Mutating a minibinder against a Lactococcus transcriptional regulator

The target is a transcriptional regulator from Lactococcus, or possibly one domain of it.

Target sequence: MIKIYYNSSNHSSQKAIKWFEAKGLEVSIKKIKQISKEDLVYILFLSNNGFEDIYKRNVRIYFKKHMEKMDKMDFNDTVDFILKHTELLKTPILIDKNKLMIGFNAEEIRKFIPKNHRKYRE

Starting binder sequence: MSREEIVREYEAFIDSLTPEERREYLRRGRHAIRDRVRAAVERVERREGPGSPLARFLRRLLR

Predicted complex (target, then binder):
């Protein structure tokens, strides 16, 4: 099942949710602050550029200033930090099996359409 | 591989990085550690043979 991590105040999240609603596709919708540790690590695994893909743009400056202190953090500590500060994450984040989308992209989102649904072009 | 296995192996791989490699990964993503990922894939394939689930997992990181 497709899972969407969203923020209700985020325009891109609203676009993604409405897109699946309009297609009649069933999705699991969760607030970003409800993200599980397992899903966060899996998102990082699927991402091309790691934390740069998932952090908001303005946070990269903040993250850079704290990177020197965070150089001593192991991976588990880093993940735990993110889980305590989910406001730093881009939304929406969409996961289905090995498919990932971070933010809204009208072309990329189509990859989440099931193959049996696609046999009807329209 | 189950999602739990993928997560566990990914955590172990990331923890195997030097502090500098981990910092570069945090800054630039998997492309910053591509040579390390490739070496790990080669090591696993020598140990477990072609088609190893762990090797397939690590090859995902090369993409």
């Amino acid at each position: 099942m497709i899972k969407i991590y969203y923020n209700s105040s985020n325009h891109s999240s609203q676009k993604a949710i409405k897109w699946f609603e309009a297609k009649g596709l069933e999705v699991s919708i969760k607030k970003i602050k409800q993200i599980s540790k397992e899903d966060l690590v899996y998102i990082l695994f699927l991402s091309n550029n790691g934390f740069e893909d998932i952090y908001k743009r303005n946070v990269r400056i903040y993250f850079k200033k704290h990177m020197e202190k965070m150089d001593k953090m192991d991976f588990n500590d880093t993940v735990d930090f993110i889980l305590k500060h989910t406001e730093l994450l881009k939304t929406p984040i969409l996961i289905d099996k090995n498919k990932l989308m971070i933010g809204f992209n009208a072309e990329e989102i189509r990859k989440f359409i099931p193959k049996n649904h696609r046999k009807y072009r329209e | 591989m189950s999602r739990e296995e993928i997560v566990r192996e990914y955590e172990a791989f990331i923890d195997s990085l030097t502090p500098e490699e981990r910092r570069e990964y945090l800054r630039r993503g998997r492309h910053a550690i591509r040579d390390r990922v490739r070496a790990a894939v080669e090591r696993v394939e020598r140990r477990e043979g072609p088609g190893s689930p762990l090797a397939r997992f690590l090859r995902r990181l090369l993409r």

All structures and binding effects described here are computed predictions, not measurements.

Step 1 mutates the binder's tyrosine 10 to phenylalanine and leucine 26 to methionine, giving a far better predicted binder. Phe10 lies against the target's Val41, Leu44, Phe45 and Phe75, as the tyrosine did, but brings no hydroxyl to this nonpolar patch. Met26 keeps the leucine's contacts with target Phe51 and Thr78 and trades Met67 for Asp74 and Phe75. Binder Tyr25 also settles against target Phe75. A closer hydrophobic fit probably explains the gain, though neither mutation can be credited alone. Both enter the parent sequence, the best design so far and the basis for the next step.

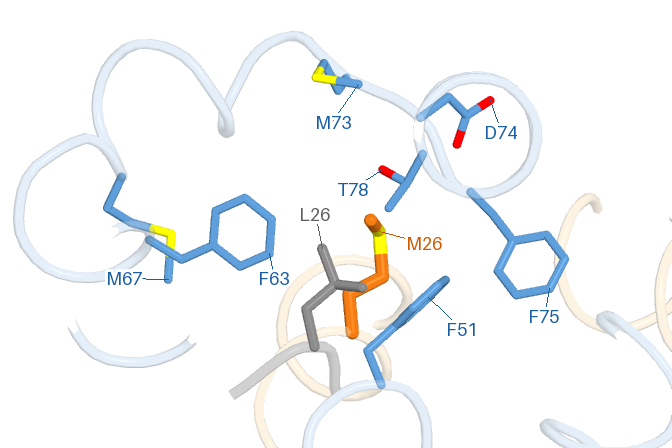
Leucine 26 to methionine near target Phe51, Met67, Phe75 and Thr78, with the old side chain gray, the new one orange and target residues blue. In every panel, a dashed line is a polar contact in that particular model; some don't hold up in repeat predictions, and the text doesn't count them.

Step 2 changes arginine 23 to aspartate and methionine 26 to tyrosine, which is predicted to weaken binding. Position 23 only grazes the target with either side chain. Tyr26 retains target Phe51 and Phe75 and hydrogen bonds to Thr78, but binder Tyr25 loses its contact with Phe75. The rigid ring may fit less easily than flexible methionine, despite the added bond.

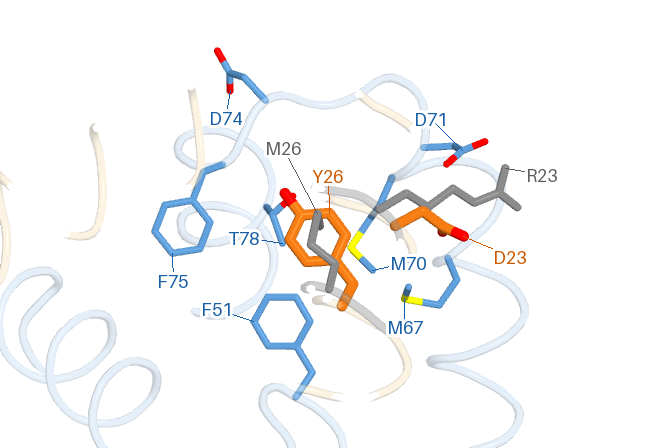
Methionine 26 to tyrosine and arginine 23 to aspartate, with target Phe51, Met67, Asp71 and Thr78.

In step 3, isoleucine 6 to glutamate and leucine 61 to isoleucine come out behind in the prediction. Ile6 rests on the target's Tyr42 and Phe45, whereas Glu6 offers only a hydrogen bond to Tyr42. Position 61 still meets target Phe45. Replacing nonpolar packing with a charged group is a plausible cost, and binder Val7, Phe10 and Tyr25 lose some packing too.

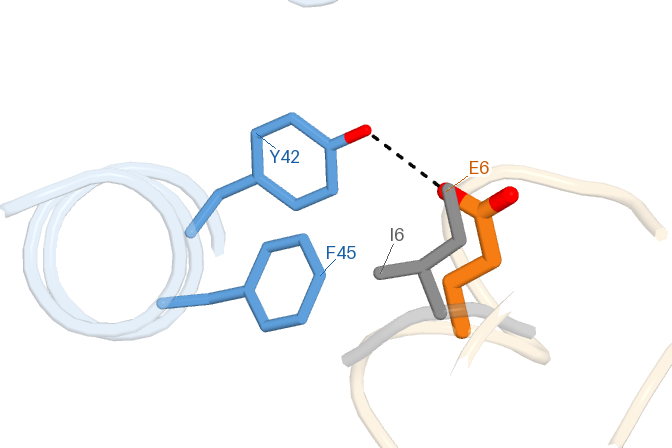
Isoleucine 6 to glutamate beside target Tyr42 and Phe45.

Step 4 pairs methionine 26 to isoleucine with arginine 30 to glutamine, and the variant greatly underperforms in silico. The branched Ile26 keeps target Phe51 and Thr78 but no longer reaches Asp74 or Phe75. Arg30, in the binder's third helix, hydrogen bonds to target Asn48 and the backbone of Phe45, while the shorter Gln30 merely brushes the loop around Asn48. Either loss could matter.

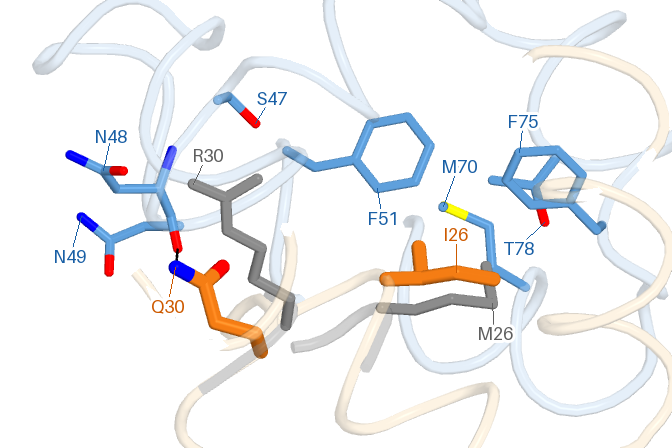
Methionine 26 to isoleucine and arginine 30 to glutamine, with target Asn48, Phe51, Phe75 and Thr78.

Step 5 changes histidine 31 to asparagine and arginine 60 to alanine, and is predicted to strengthen binding greatly. The contacts do not explain why: position 31 remains at the fringe of target Asn48, and Ala60 touches target Phe45 as the arginine did. Removing a long, charged side chain beside that ring may help, but the mutations are not tested separately. Both join Phe10 and Met26 in the parent sequence.

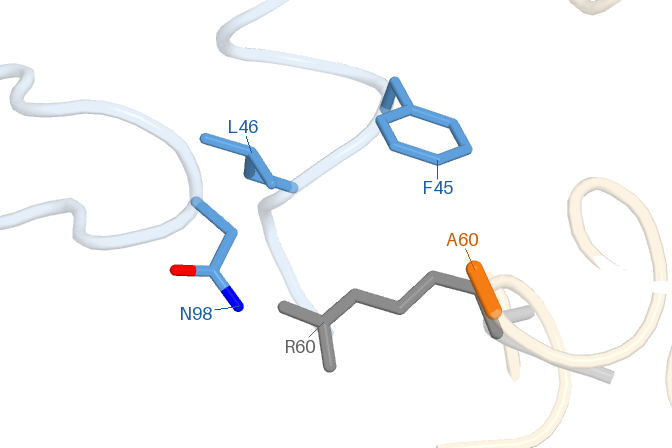
Arginine 60 to alanine near target Phe45, Leu46 and Asn98.

Step 6, phenylalanine 10 to valine with phenylalanine 57 to leucine, yields a far poorer predicted binder. In the parent sequence both rings contact target Phe45, and Phe10 also spans Val41, Leu44 and Phe75. The variant cannot be placed reliably on the target, so its contacts are unknown. Smaller aliphatic side chains may leave this surface poorly covered.

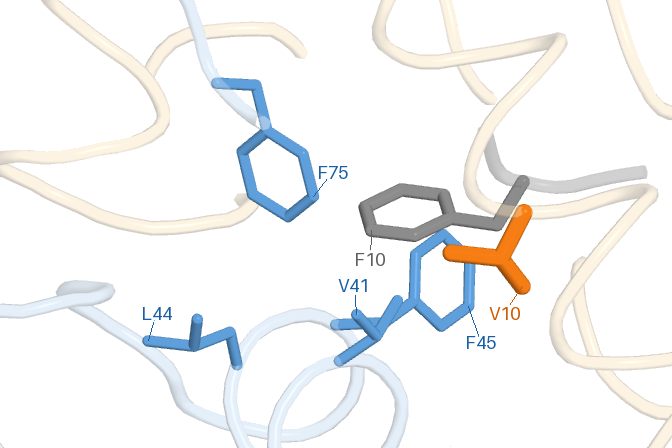
Phenylalanine 10 to valine among target Val41, Leu44, Phe45 and Phe75.

Step 7 takes phenylalanine 57 to tyrosine and alanine 60 to tyrosine, and comes out far behind in the prediction. Both positions, in the fourth helix, stay on target Phe45, and Tyr60 extends to Leu46. Binder Tyr25, however, leaves target Phe75. Extra bulk here may disturb the fit elsewhere, so a new contact need not be a net gain.

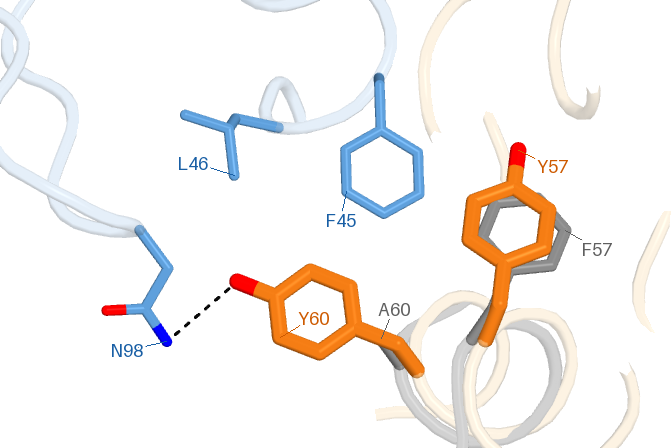
Phenylalanine 57 to tyrosine and alanine 60 to tyrosine beside target Phe45 and Leu46.

In step 8, valine 7 to isoleucine and arginine 63 to alanine are predicted to impair binding severely. Ile7 meets the same target residues as valine, Glu38, Val41 and Tyr42, while Ala63 gives up a marginal contact with target Leu46. Binder Arg3 gains a salt bridge to target Glu38, but binder Tyr25 again loses target Phe75. Crowding at position 7 is possible, although the contacts do not clearly account for so large a drop.

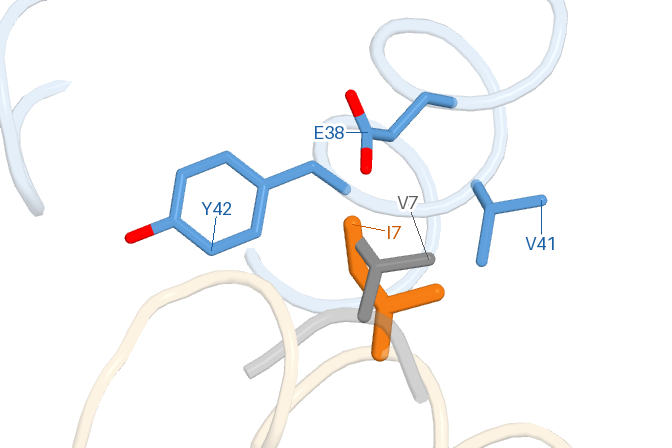
Valine 7 to isoleucine with target Glu38, Val41 and Tyr42.

Step 9 combines methionine 26 to glycine with leucine 61 to methionine, producing a much poorer predicted binder. Gly26 forms a backbone hydrogen bond with target Phe51 but has no side chain to lay against Phe51, Phe75 and Thr78. Met61 preserves the contact with target Phe45, so the emptied space at position 26 is the likelier cause.

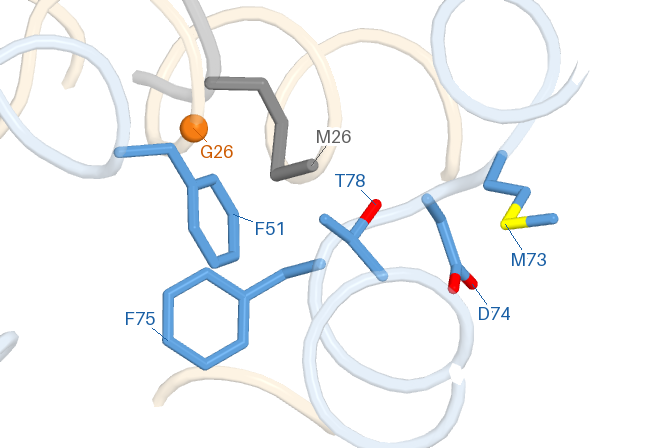
Methionine 26 to glycine near target Phe51, Phe75 and Thr78.

Step 10 mutates phenylalanine 10 to histidine and leucine 61 to glycine. The pair underperforms by a wide margin in silico, and no dependable bound arrangement emerges. Histidine would put a polar ring on the target's hydrophobic patch, while glycine removes a side chain from target Phe45 and may loosen the binder's fourth helix.

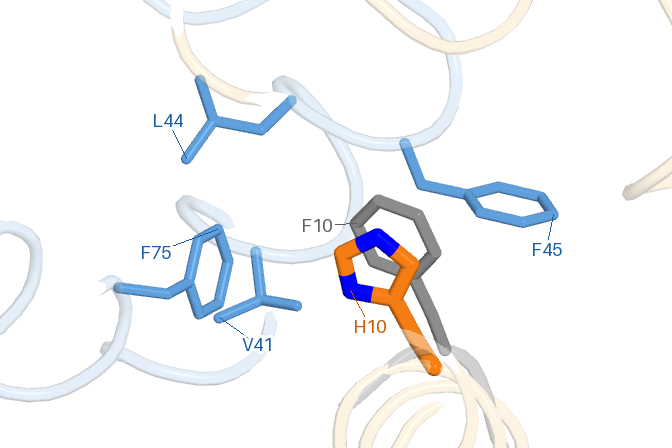
Phenylalanine 10 to histidine among target Val41, Leu44, Phe45 and Phe75.

Step 11, arginine 3 to glutamine with phenylalanine 10 to glutamate, is predicted to weaken binding sharply. The modelled complex is too uncertain to supply new contacts. Neutral glutamine cannot keep the salt bridge from Arg3 to target Asp39, and burying a carboxylate in place of Phe10 would probably be costly.

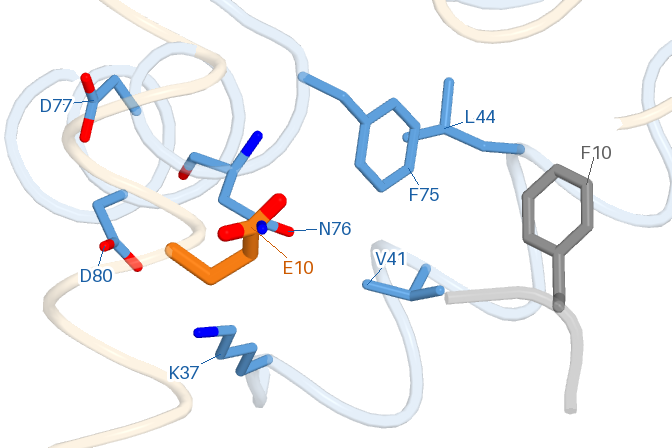
Phenylalanine 10 to glutamate, overlaid on the pose of the parent sequence, with target Lys37, Val41, Leu44 and Phe75.

Step 12 changes aspartate 15 to threonine and tyrosine 25 to glutamine, and comes out far behind in the prediction, with no trustworthy placement on the target. In the parent sequence Asp15 only skims target Asn76, whereas Tyr25 leans on target Phe75. Losing that aromatic contact seems the stronger explanation.

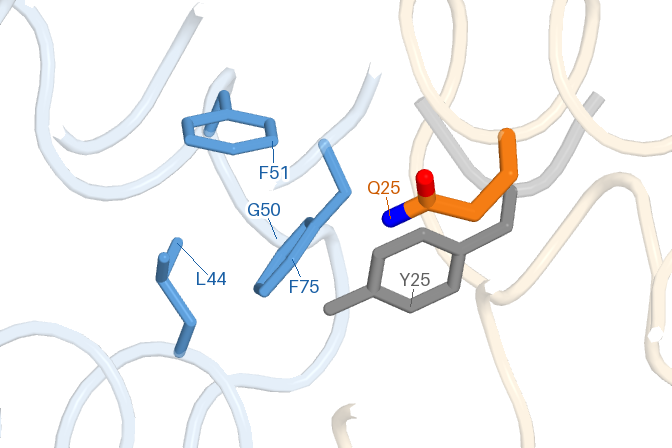
Tyrosine 25 to glutamine near target Leu44, Gly50, Phe51 and Phe75.

In step 13, aspartate 15 to lysine and tyrosine 25 to lysine make a far poorer predicted binder. Its position on the target is again uncertain. Lysine, like glutamine, lacks a ring to set against target Phe75, which suggests an aromatic preference at position 25, though position 15 changes in both variants.

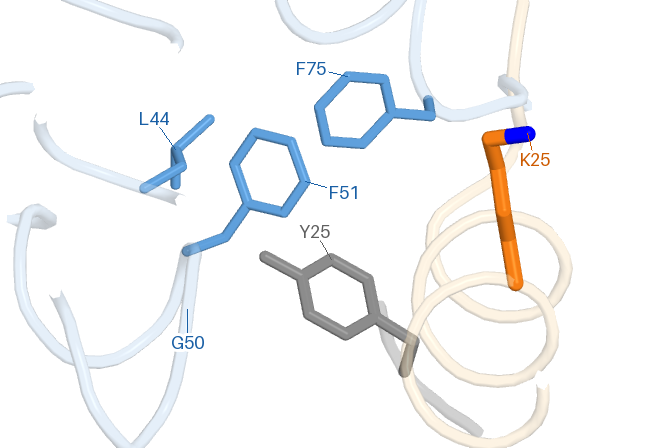
Tyrosine 25 to lysine, overlaid on the pose of the parent sequence, with target Leu44, Phe51 and Phe75.

Step 14 introduces phenylalanine 10 to leucine and arginine 30 to glycine, which are predicted to impair binding greatly. No reliable complex is available to inspect. Leucine is nonpolar but may cover the patch around target Val41 less fully than phenylalanine, and glycine cannot reproduce the arginine side chain's contact with target Asn48.

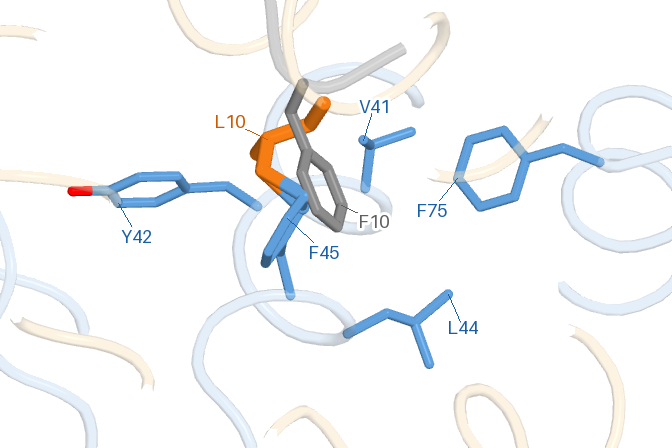
Phenylalanine 10 to leucine among target Val41, Leu44, Phe45 and Phe75.

Step 15 joins isoleucine 6 to glutamate with phenylalanine 10 to leucine. This variant heavily underperforms in silico, and its binding geometry is unresolved. Both original residues contact target Phe45 from the first helix. Glu6 accompanied a smaller setback in step 3, which hints that Leu10 adds to the damage, although the parent sequence differed then.

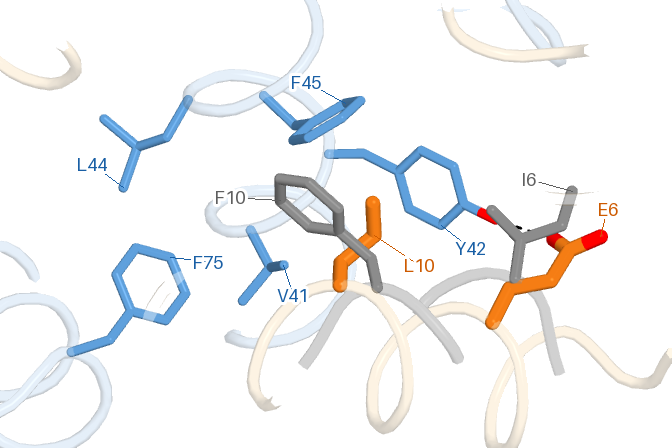
Phenylalanine 10 to leucine and isoleucine 6 to glutamate, with target Val41, Tyr42, Phe45 and Phe75.

Step 16 mutates asparagine 31 to leucine and leucine 61 to isoleucine, giving a poorer predicted binder. Position 31 still hardly reaches target Asn48, and position 61 stays on target Phe45. Binder Arg30 gains a hydrogen bond to the backbone of target Leu46, but binder Phe10 slips off target Val41. A shift in how the binder sits may be responsible.

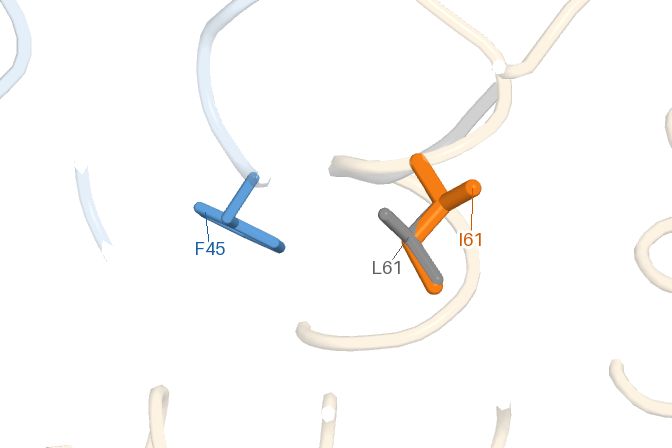
Leucine 61 to isoleucine beside target Phe45.

In step 17, glutamate 11 to leucine and arginine 22 to isoleucine come out behind in the prediction. Leu11 keeps the glutamate's contact with target Val41 and adds Phe75, which position 22 only grazes before and after. These contacts offer no clear reason for the decline.

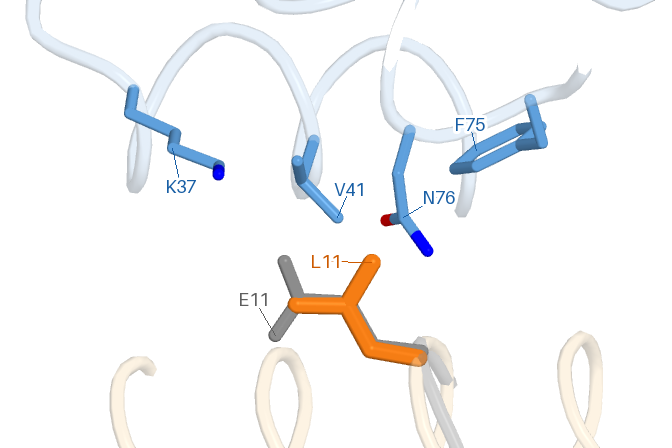
Glutamate 11 to leucine near target Lys37, Val41, Phe75 and Asn76.

The best design overall is the parent sequence formed in step 5, a far better predicted binder than the start, with a confidently modelled interface. It carries tyrosine 10 to phenylalanine, leucine 26 to methionine, histidine 31 to asparagine and arginine 60 to alanine.

Final binder sequence: MSREEIVREFEAFIDSLTPEERREYMRRGRNAIRDRVRAAVERVERREGPGSPLARFLRALLR

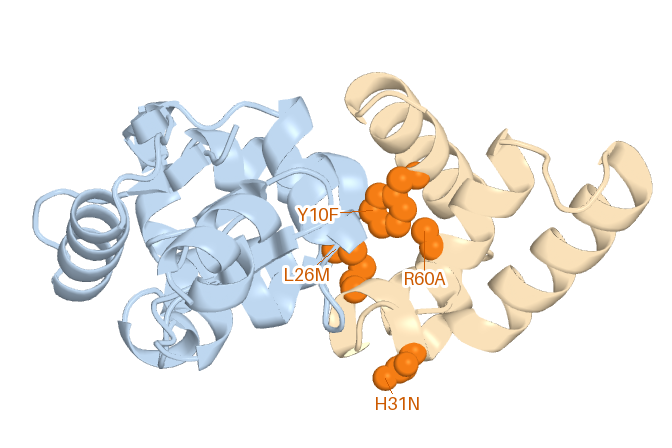
The whole final complex, with the target pale blue, the binder pale orange and side chains that differ from the start as orange spheres.

The predictions favor a binder that closely covers the target's hydrophobic surface of Val41, Tyr42, Leu44, Phe45, Phe51 and Phe75. Because the mutations come in pairs, the preference at each position is an inference. At the center, the favored binder residues are a nonpolar aromatic ring at position 10, an aromatic side chain at 25 and a flexible methionine at 26. Binder Ile6 and Val7 extend the packing to target Tyr42, while binder Phe57, a small Ala60 and Leu61 gather around target Phe45. At the polar edges, binder Arg30 hydrogen bonds to target Asn48, and binder Arg3 pairs with target Asp39.

The predictions disfavor smaller or polar residues at binder position 10, charge at 6, loss of the ring at 25, and shorter side chains at 26 and 30. They also give no reward to the variants with added bulk at 7, 26, 57 or 60, or with extra hydrophobic residues at 11, 22 or 31. An added contact or hydrogen bond appears to be worth less than keeping the binder's Phe10, Tyr25 and Met26 seated together around the target's Phe75.